# Fitting a minibinder to a divergent 4Fe-4S mono-cluster domain-containing protein

A tryptophan at the end of a run of prolines, glutamine and arginines marks the loop-rich binding site on this target, a divergent 4Fe-4S mono-cluster domain-containing protein from Actinomycetes.

Target sequence: MSDQDPIKEYPTDGVVVTWEPGRCRHARECVRGLPQVFDPQRRPWIDADAATAEDLVRVIDRCPSYALGYRTADGRARVAPTD

Starting minibinder, 94 residues: QRRNRGLALMRATLIEIRDRARVVRGISAAARQYLISFAQALIRSLEHEPLDSDDDEEELIFRFMFMSDESAELNPELHRIAAAHEEHIIRRLQ

Computed backbone of the complex, before any changes:
């Protein structure tokens, strides 16, 4: 069964960053906003510990495809809409 | 199988982009080095670490598509090379 759609998680002390590569079309907003966090040449490409939770929330909110998301410790979340 | 053919096509496309990026006109030395370094890093990922999960393949697809988008801003020939194989690579890796 190869149709499992993995959502990768990158936990930090204040936020869990989520990543769904199949949704991505224009991850350049994240790379431009926090290049120390989002570096496509790196493996894994996300280093969620390299920025504050508030900076992560601000930059991820600009991702139009919902390929990036988050859940914060204080209950905020950005999750892809269901079909 | 199809996955192996998709990875081989991705590798061949990356080699072509790297080699053309060395010679195309109209890009800065910094942009040229960026594209060469990006393509080389992806080629090394395809050569040295066996992909042991689907997550690594999807991240490679993401990185390839990101480089295609950057190439579009930098040089139309490099964009056309990357874009010509994108759909075939994605289809073979799914």

The binder met the site mainly through helix 3. Its Phe62 lay against that tryptophan, Trp45, and against the target's Trp19, Cys24 and Ala27, while Phe38 in binder helix 2 rested on target Pro40 and Gln41. All structures and outcomes here were computed rather than measured, and real binding may differ.

## D55E

Replacing binder Asp55 with glutamate left predicted affinity about the same. This helix 3 residue had touched target Pro6, and the longer side chain also reached target Lys8. The added reach brought no clear benefit, so the starting sequence remained the working design.

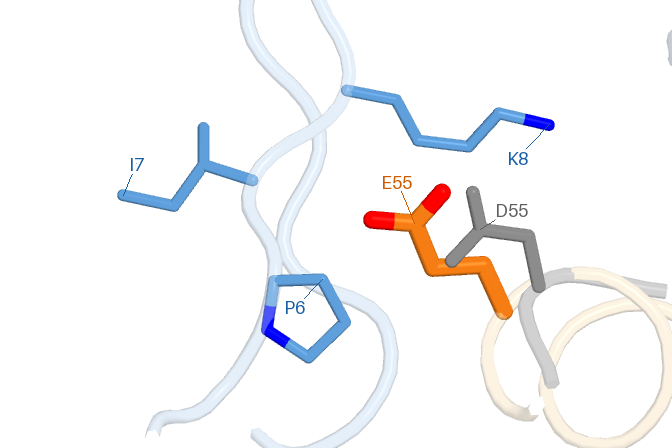
D55E beside target Pro6, Ile7 and Lys8, with the old side chain gray, the new one orange and target residues blue. Here and below, any dashes link polar atoms that lie close in one sampled model; the text goes by what most predictions agree on, which may be fewer bonds.

## E59F

With phenylalanine in place of Glu59 in binder helix 3, the modelled interaction got weaker. Glutamate had formed a salt bridge with target Lys8, which an uncharged ring cannot do. The candidate could not be placed reliably, so that explanation is an inference. Glu59 stayed.

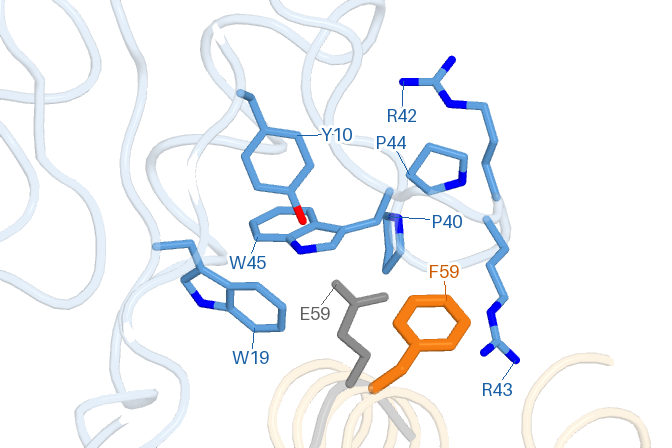
E59F with target Tyr10, Trp19, Pro44 and Trp45.

## E73R

Reversing the charge of binder Glu73 increased predicted affinity. The glutamate, in helix 3, had formed salt bridges with target Arg28 and Arg32, whereas arginine put a positive charge near Arg28. These local changes do not explain the gain, although a new hydrogen bond from binder Arg63 to the backbone of target Gln41 may have contributed. E73R entered the working design.

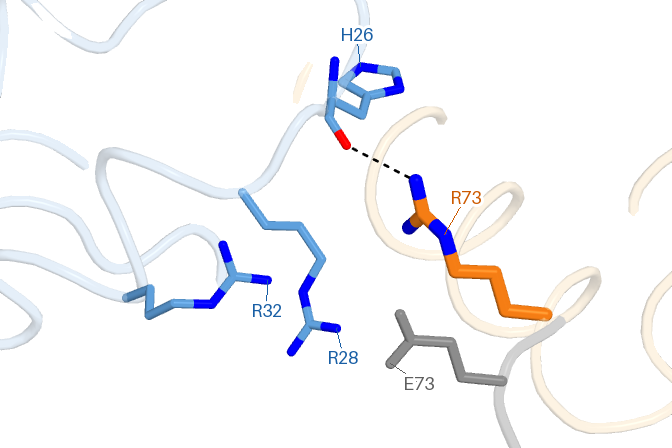
E73R near target His26, Arg28 and Arg32.

## M65E

When Met65 in binder helix 3 became glutamate, predicted binding was stronger. Both side chains only grazed target His26, so no new contact accounts for the result. An acid may simply suit this arginine-rich surface. The substitution was carried forward.

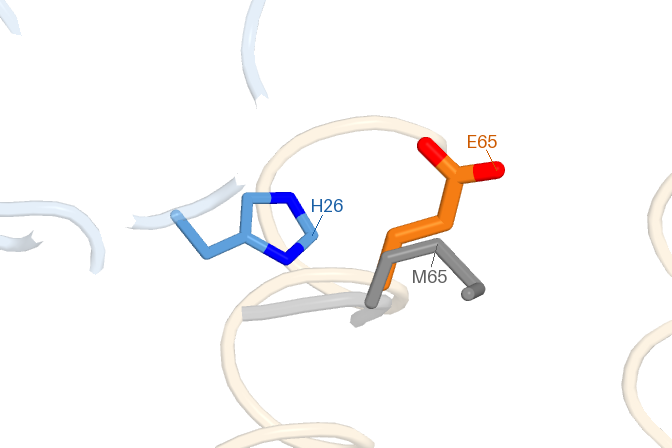
M65E next to target His26.

## Y34F

Removing the hydroxyl of Tyr34 in binder helix 2 decreased predicted affinity sharply. Tyrosine and phenylalanine alike made only marginal contact with target Gln41, leaving the large loss unexplained. The working design kept Tyr34.

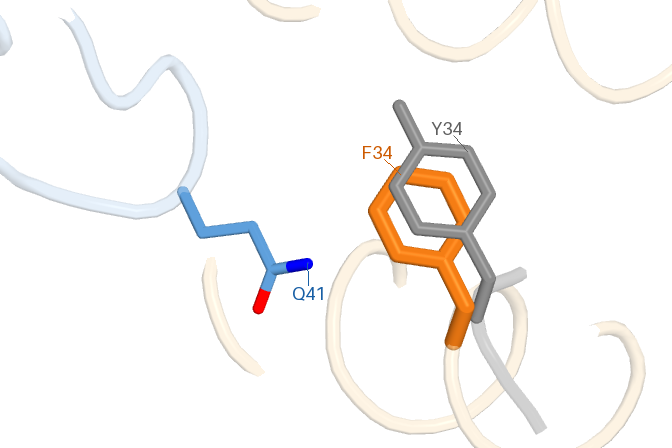
Y34F beside target Gln41.

## F66E

Exchanging binder Phe66 for glutamate made the modelled interaction much weaker. From helix 3, the ring had nestled among target His26, Arg28, Val31 and Pro40. Glutamate still touched His26 and Pro40, and it hydrogen-bonded to His26 and the backbone of target Ala27. Those polar contacts apparently could not replace a broad aromatic surface, and Phe66 was retained.

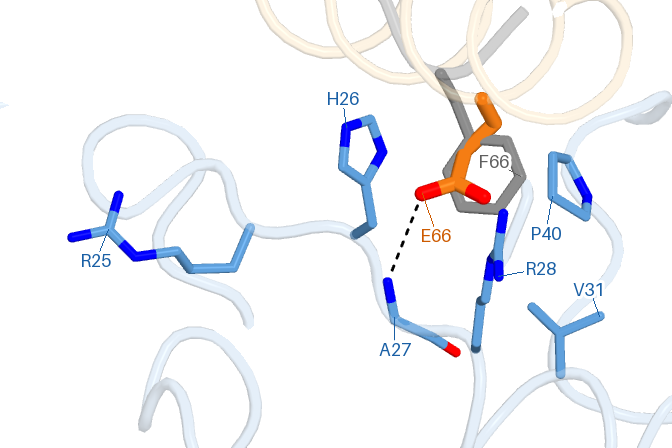
F66E among target His26, Ala27, Arg28, Val31 and Pro40.

## P50W

Tryptophan in place of the binder's loop residue Pro50 gave weaker predicted binding. The proline's backbone had hydrogen-bonded to target Arg43, while tryptophan made no persistent contact with the target. Proline restricts backbone motion and may have held the loop in a suitable shape. The candidate was set aside.

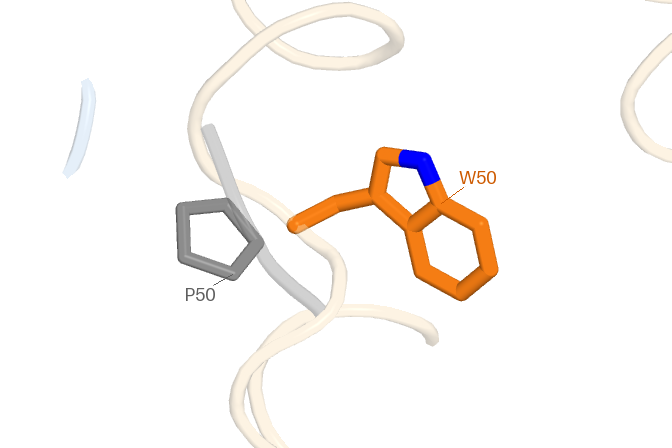
P50W, with the old binder laid onto the new pose.

## R73E

Returning binder Arg73 to glutamate decreased predicted affinity. Arginine had lain against target Arg28 despite their like charges, and glutamate restored the salt bridge there. The result agreed with the earlier exchange at this position: an attractive charge pair need not improve the interface as a whole. Arg73 stayed.

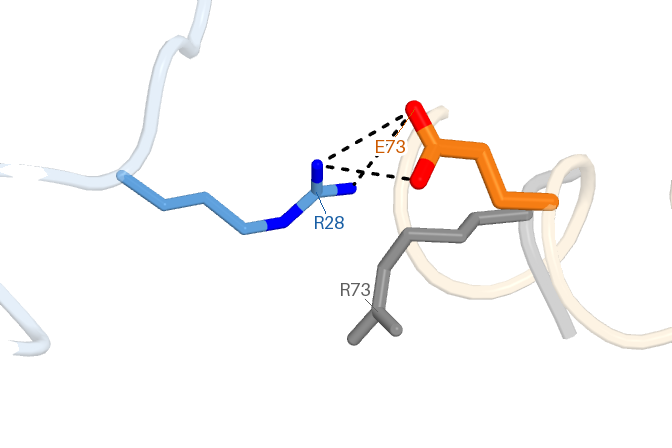
R73E facing target Arg28.

## Q1S

The modelled interaction got stronger when the binder's N-terminal Gln1 became serine. Neither residue contacted the target consistently. Elsewhere, binder Asp55 gained a salt bridge with target Lys8, though the contacts do not show how the terminus could cause this. Q1S joined E73R and M65E in the working design.

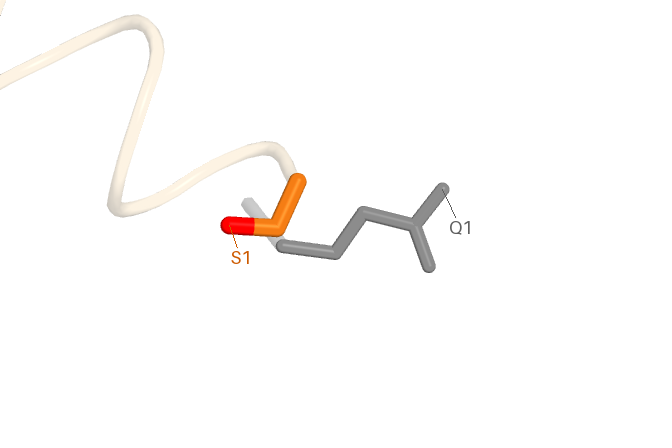
Q1S, with no target residue near enough to be drawn.

## E59F in the updated working design

Applied to this background, E59F made predicted binding much weaker. Binder Glu59 now lay against target Pro44 and Trp45 and hydrogen-bonded to the Trp45 backbone. Phenylalanine again yielded no dependable placement. In both backgrounds it removed a side chain capable of polar interactions, a plausible common cause, and Glu59 was kept.

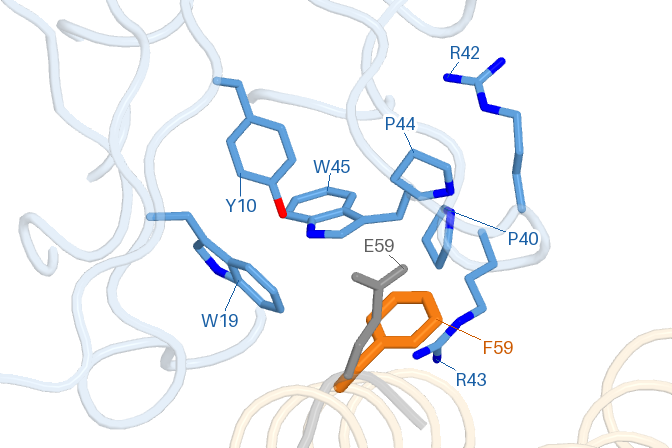
E59F with target Trp19, Arg43, Pro44 and Trp45.

## N75S

Changing binder Asn75 to serine left the modelled interaction essentially unchanged. This loop position had no lasting target contact with either small polar residue, consistent with a neutral exchange. The substitution was not adopted.

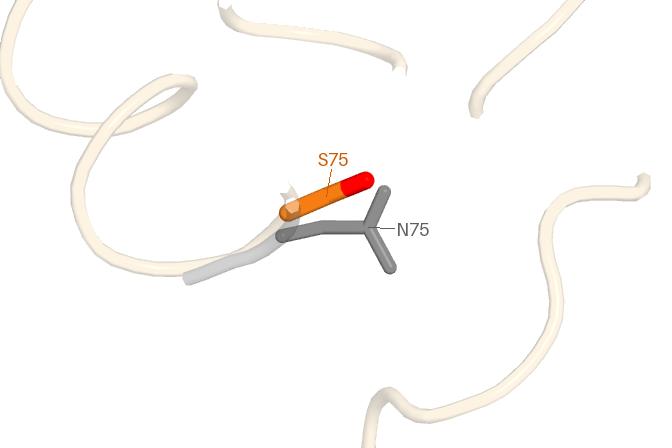
N75S, with no target residue close enough to appear.

## R63E

Predicted affinity decreased greatly when Arg63 in binder helix 3 became glutamate. Arginine had hydrogen-bonded to the backbone of target Pro40, Gln41 and Arg42. Glutamate, which cannot donate to backbone carbonyls when charged, kept only the packing against Pro40. The salt bridges from binder Asp55 to target Lys8 and from binder Asp56 to target Arg43 also disappeared. Arg63 remained.

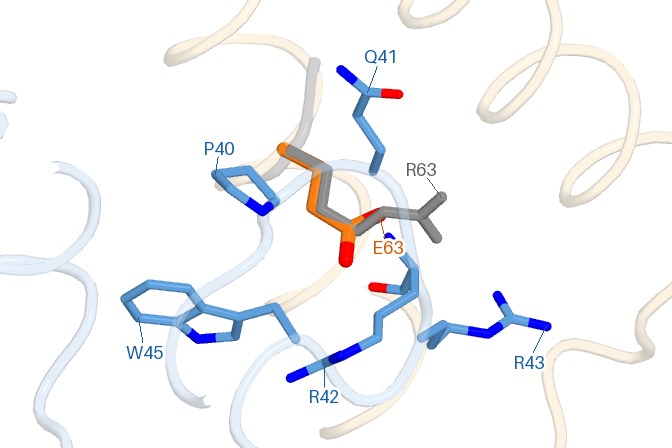
R63E beside target Pro40, Gln41, Arg42, Arg43 and Trp45.

## R63D

Aspartate at binder position 63 also gave much weaker predicted binding. The candidate's placement was too uncertain to assign contacts. A short acid presumably lacked both the reach and the donor groups that let arginine engage the target loop, and it was not carried forward.

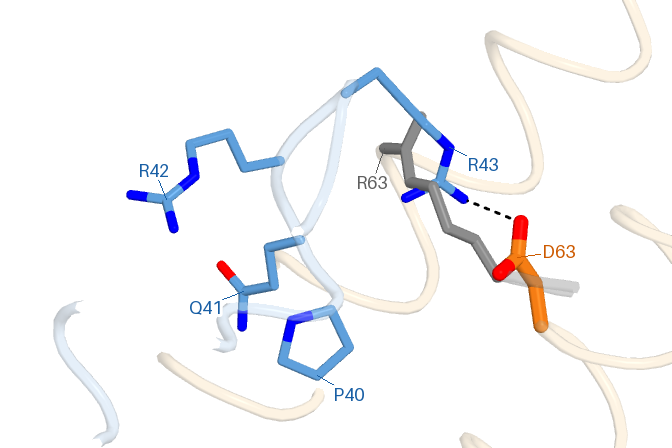
R63D near target Pro40, Gln41, Arg42 and Arg43.

## E70N

Substituting asparagine for Glu70 in binder helix 3 made the modelled interaction far weaker. A salt bridge with target Arg28 became a hydrogen bond, and binder Asp69 lost its hydrogen bond to target His26. Unlike position 73, this position seemed to need glutamate's charge, its length or both. Glu70 was retained.

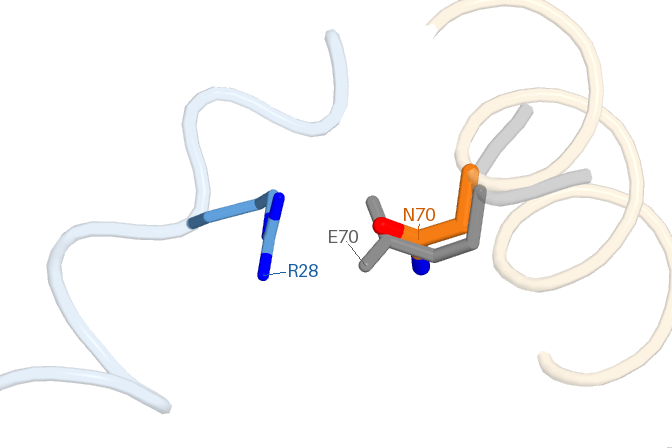
E70N opposite target Arg28.

## F66N

With asparagine replacing binder Phe66, predicted affinity decreased steeply. The ring had covered target His26, Arg28, Val31 and Pro40, but no trustworthy arrangement emerged for the small amide. As with glutamate, loss of aromatic packing was the likely cause, and the working design was unchanged.

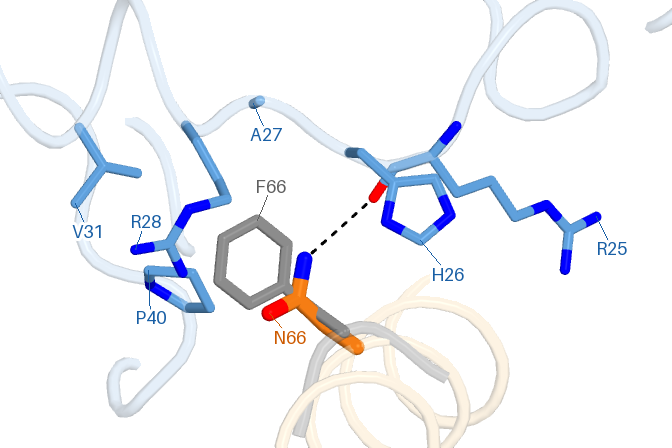
F66N among target His26, Arg28, Val31 and Pro40.

## R63H

Predicted binding was far weaker with histidine in place of binder Arg63. Histidine preserved hydrogen bonds to the backbone of target Pro40 and Arg42 and touched target Trp45, but lost the bond to target Gln41. Binder Asp56 also parted from target Arg43, and binder Arg73 no longer rested on target Arg28. Hydrogen bonding alone thus seemed insufficient without arginine's length and positive charge, and Arg63 stayed.

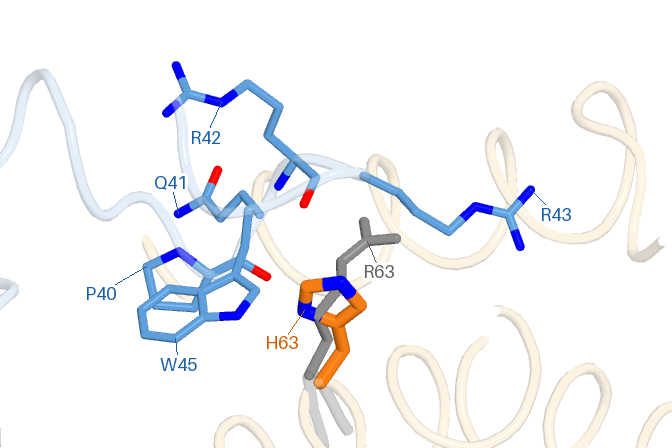
R63H beside target Pro40, Gln41, Arg42, Arg43 and Trp45.

## F66Y

Converting binder Phe66 to tyrosine left predicted affinity about level. The ring still met target His26, Arg28 and Pro40, though no longer Val31, and binder Asp55 gained a backbone hydrogen bond to target Lys8. Set beside glutamate and asparagine, tyrosine suggested that the aromatic ring was the important feature. The working design kept phenylalanine.

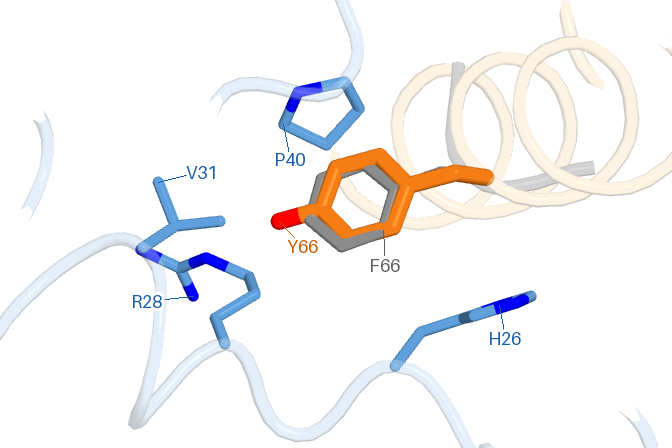
F66Y among target His26, Arg28, Val31 and Pro40.

## Q1S + M65E + E73R

The best design overall carried Q1S + M65E + E73R. Its predicted binding was much stronger than that of the starting design, and its interface was modelled with confidence.

Final sequence: SRRNRGLALMRATLIEIRDRARVVRGISAAARQYLISFAQALIRSLEHEPLDSDDDEEELIFRFEFMSDESARLNPELHRIAAAHEEHIIRRLQ

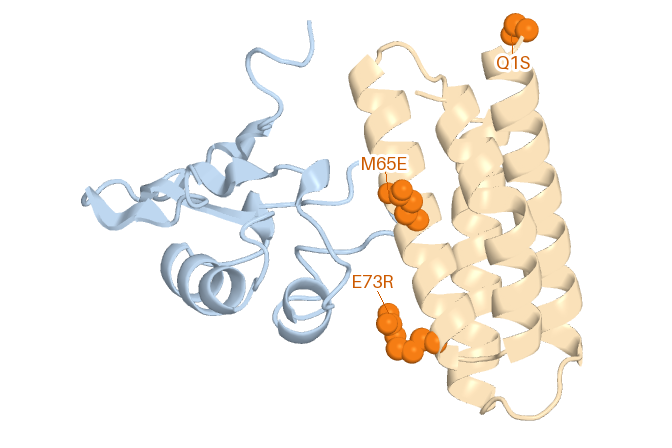
The whole final complex, with the target pale blue, the binder pale orange and the side chains changed by Q1S + M65E + E73R as orange spheres.

## What this target wants from a binder

The predictions favor a helix that combines aromatic packing with well-placed charges. On the binder, position 63 calls for arginine to engage the backbone of target Pro40 through Arg42, and position 66 for phenylalanine or tyrosine against target His26, Arg28 and Pro40. Glutamate is favored at binder position 59, beside target Pro44 and Trp45, and at 70, opposite target Arg28. Binder Phe38 and Phe62 supply further packing, and Asp56 pairs with target Arg43, although these positions were not varied.

The predictions also favor binder Pro50, whose backbone meets target Arg43, and binder Ser1, Tyr34, Glu65 and Arg73, for reasons the contacts leave unclear. In the binder, they argue against acids or histidine at 63, nonaromatic polar residues at 66, phenylalanine at 34 or 59, tryptophan at 50, asparagine at 70 and, despite its salt bridge, glutamate at 73.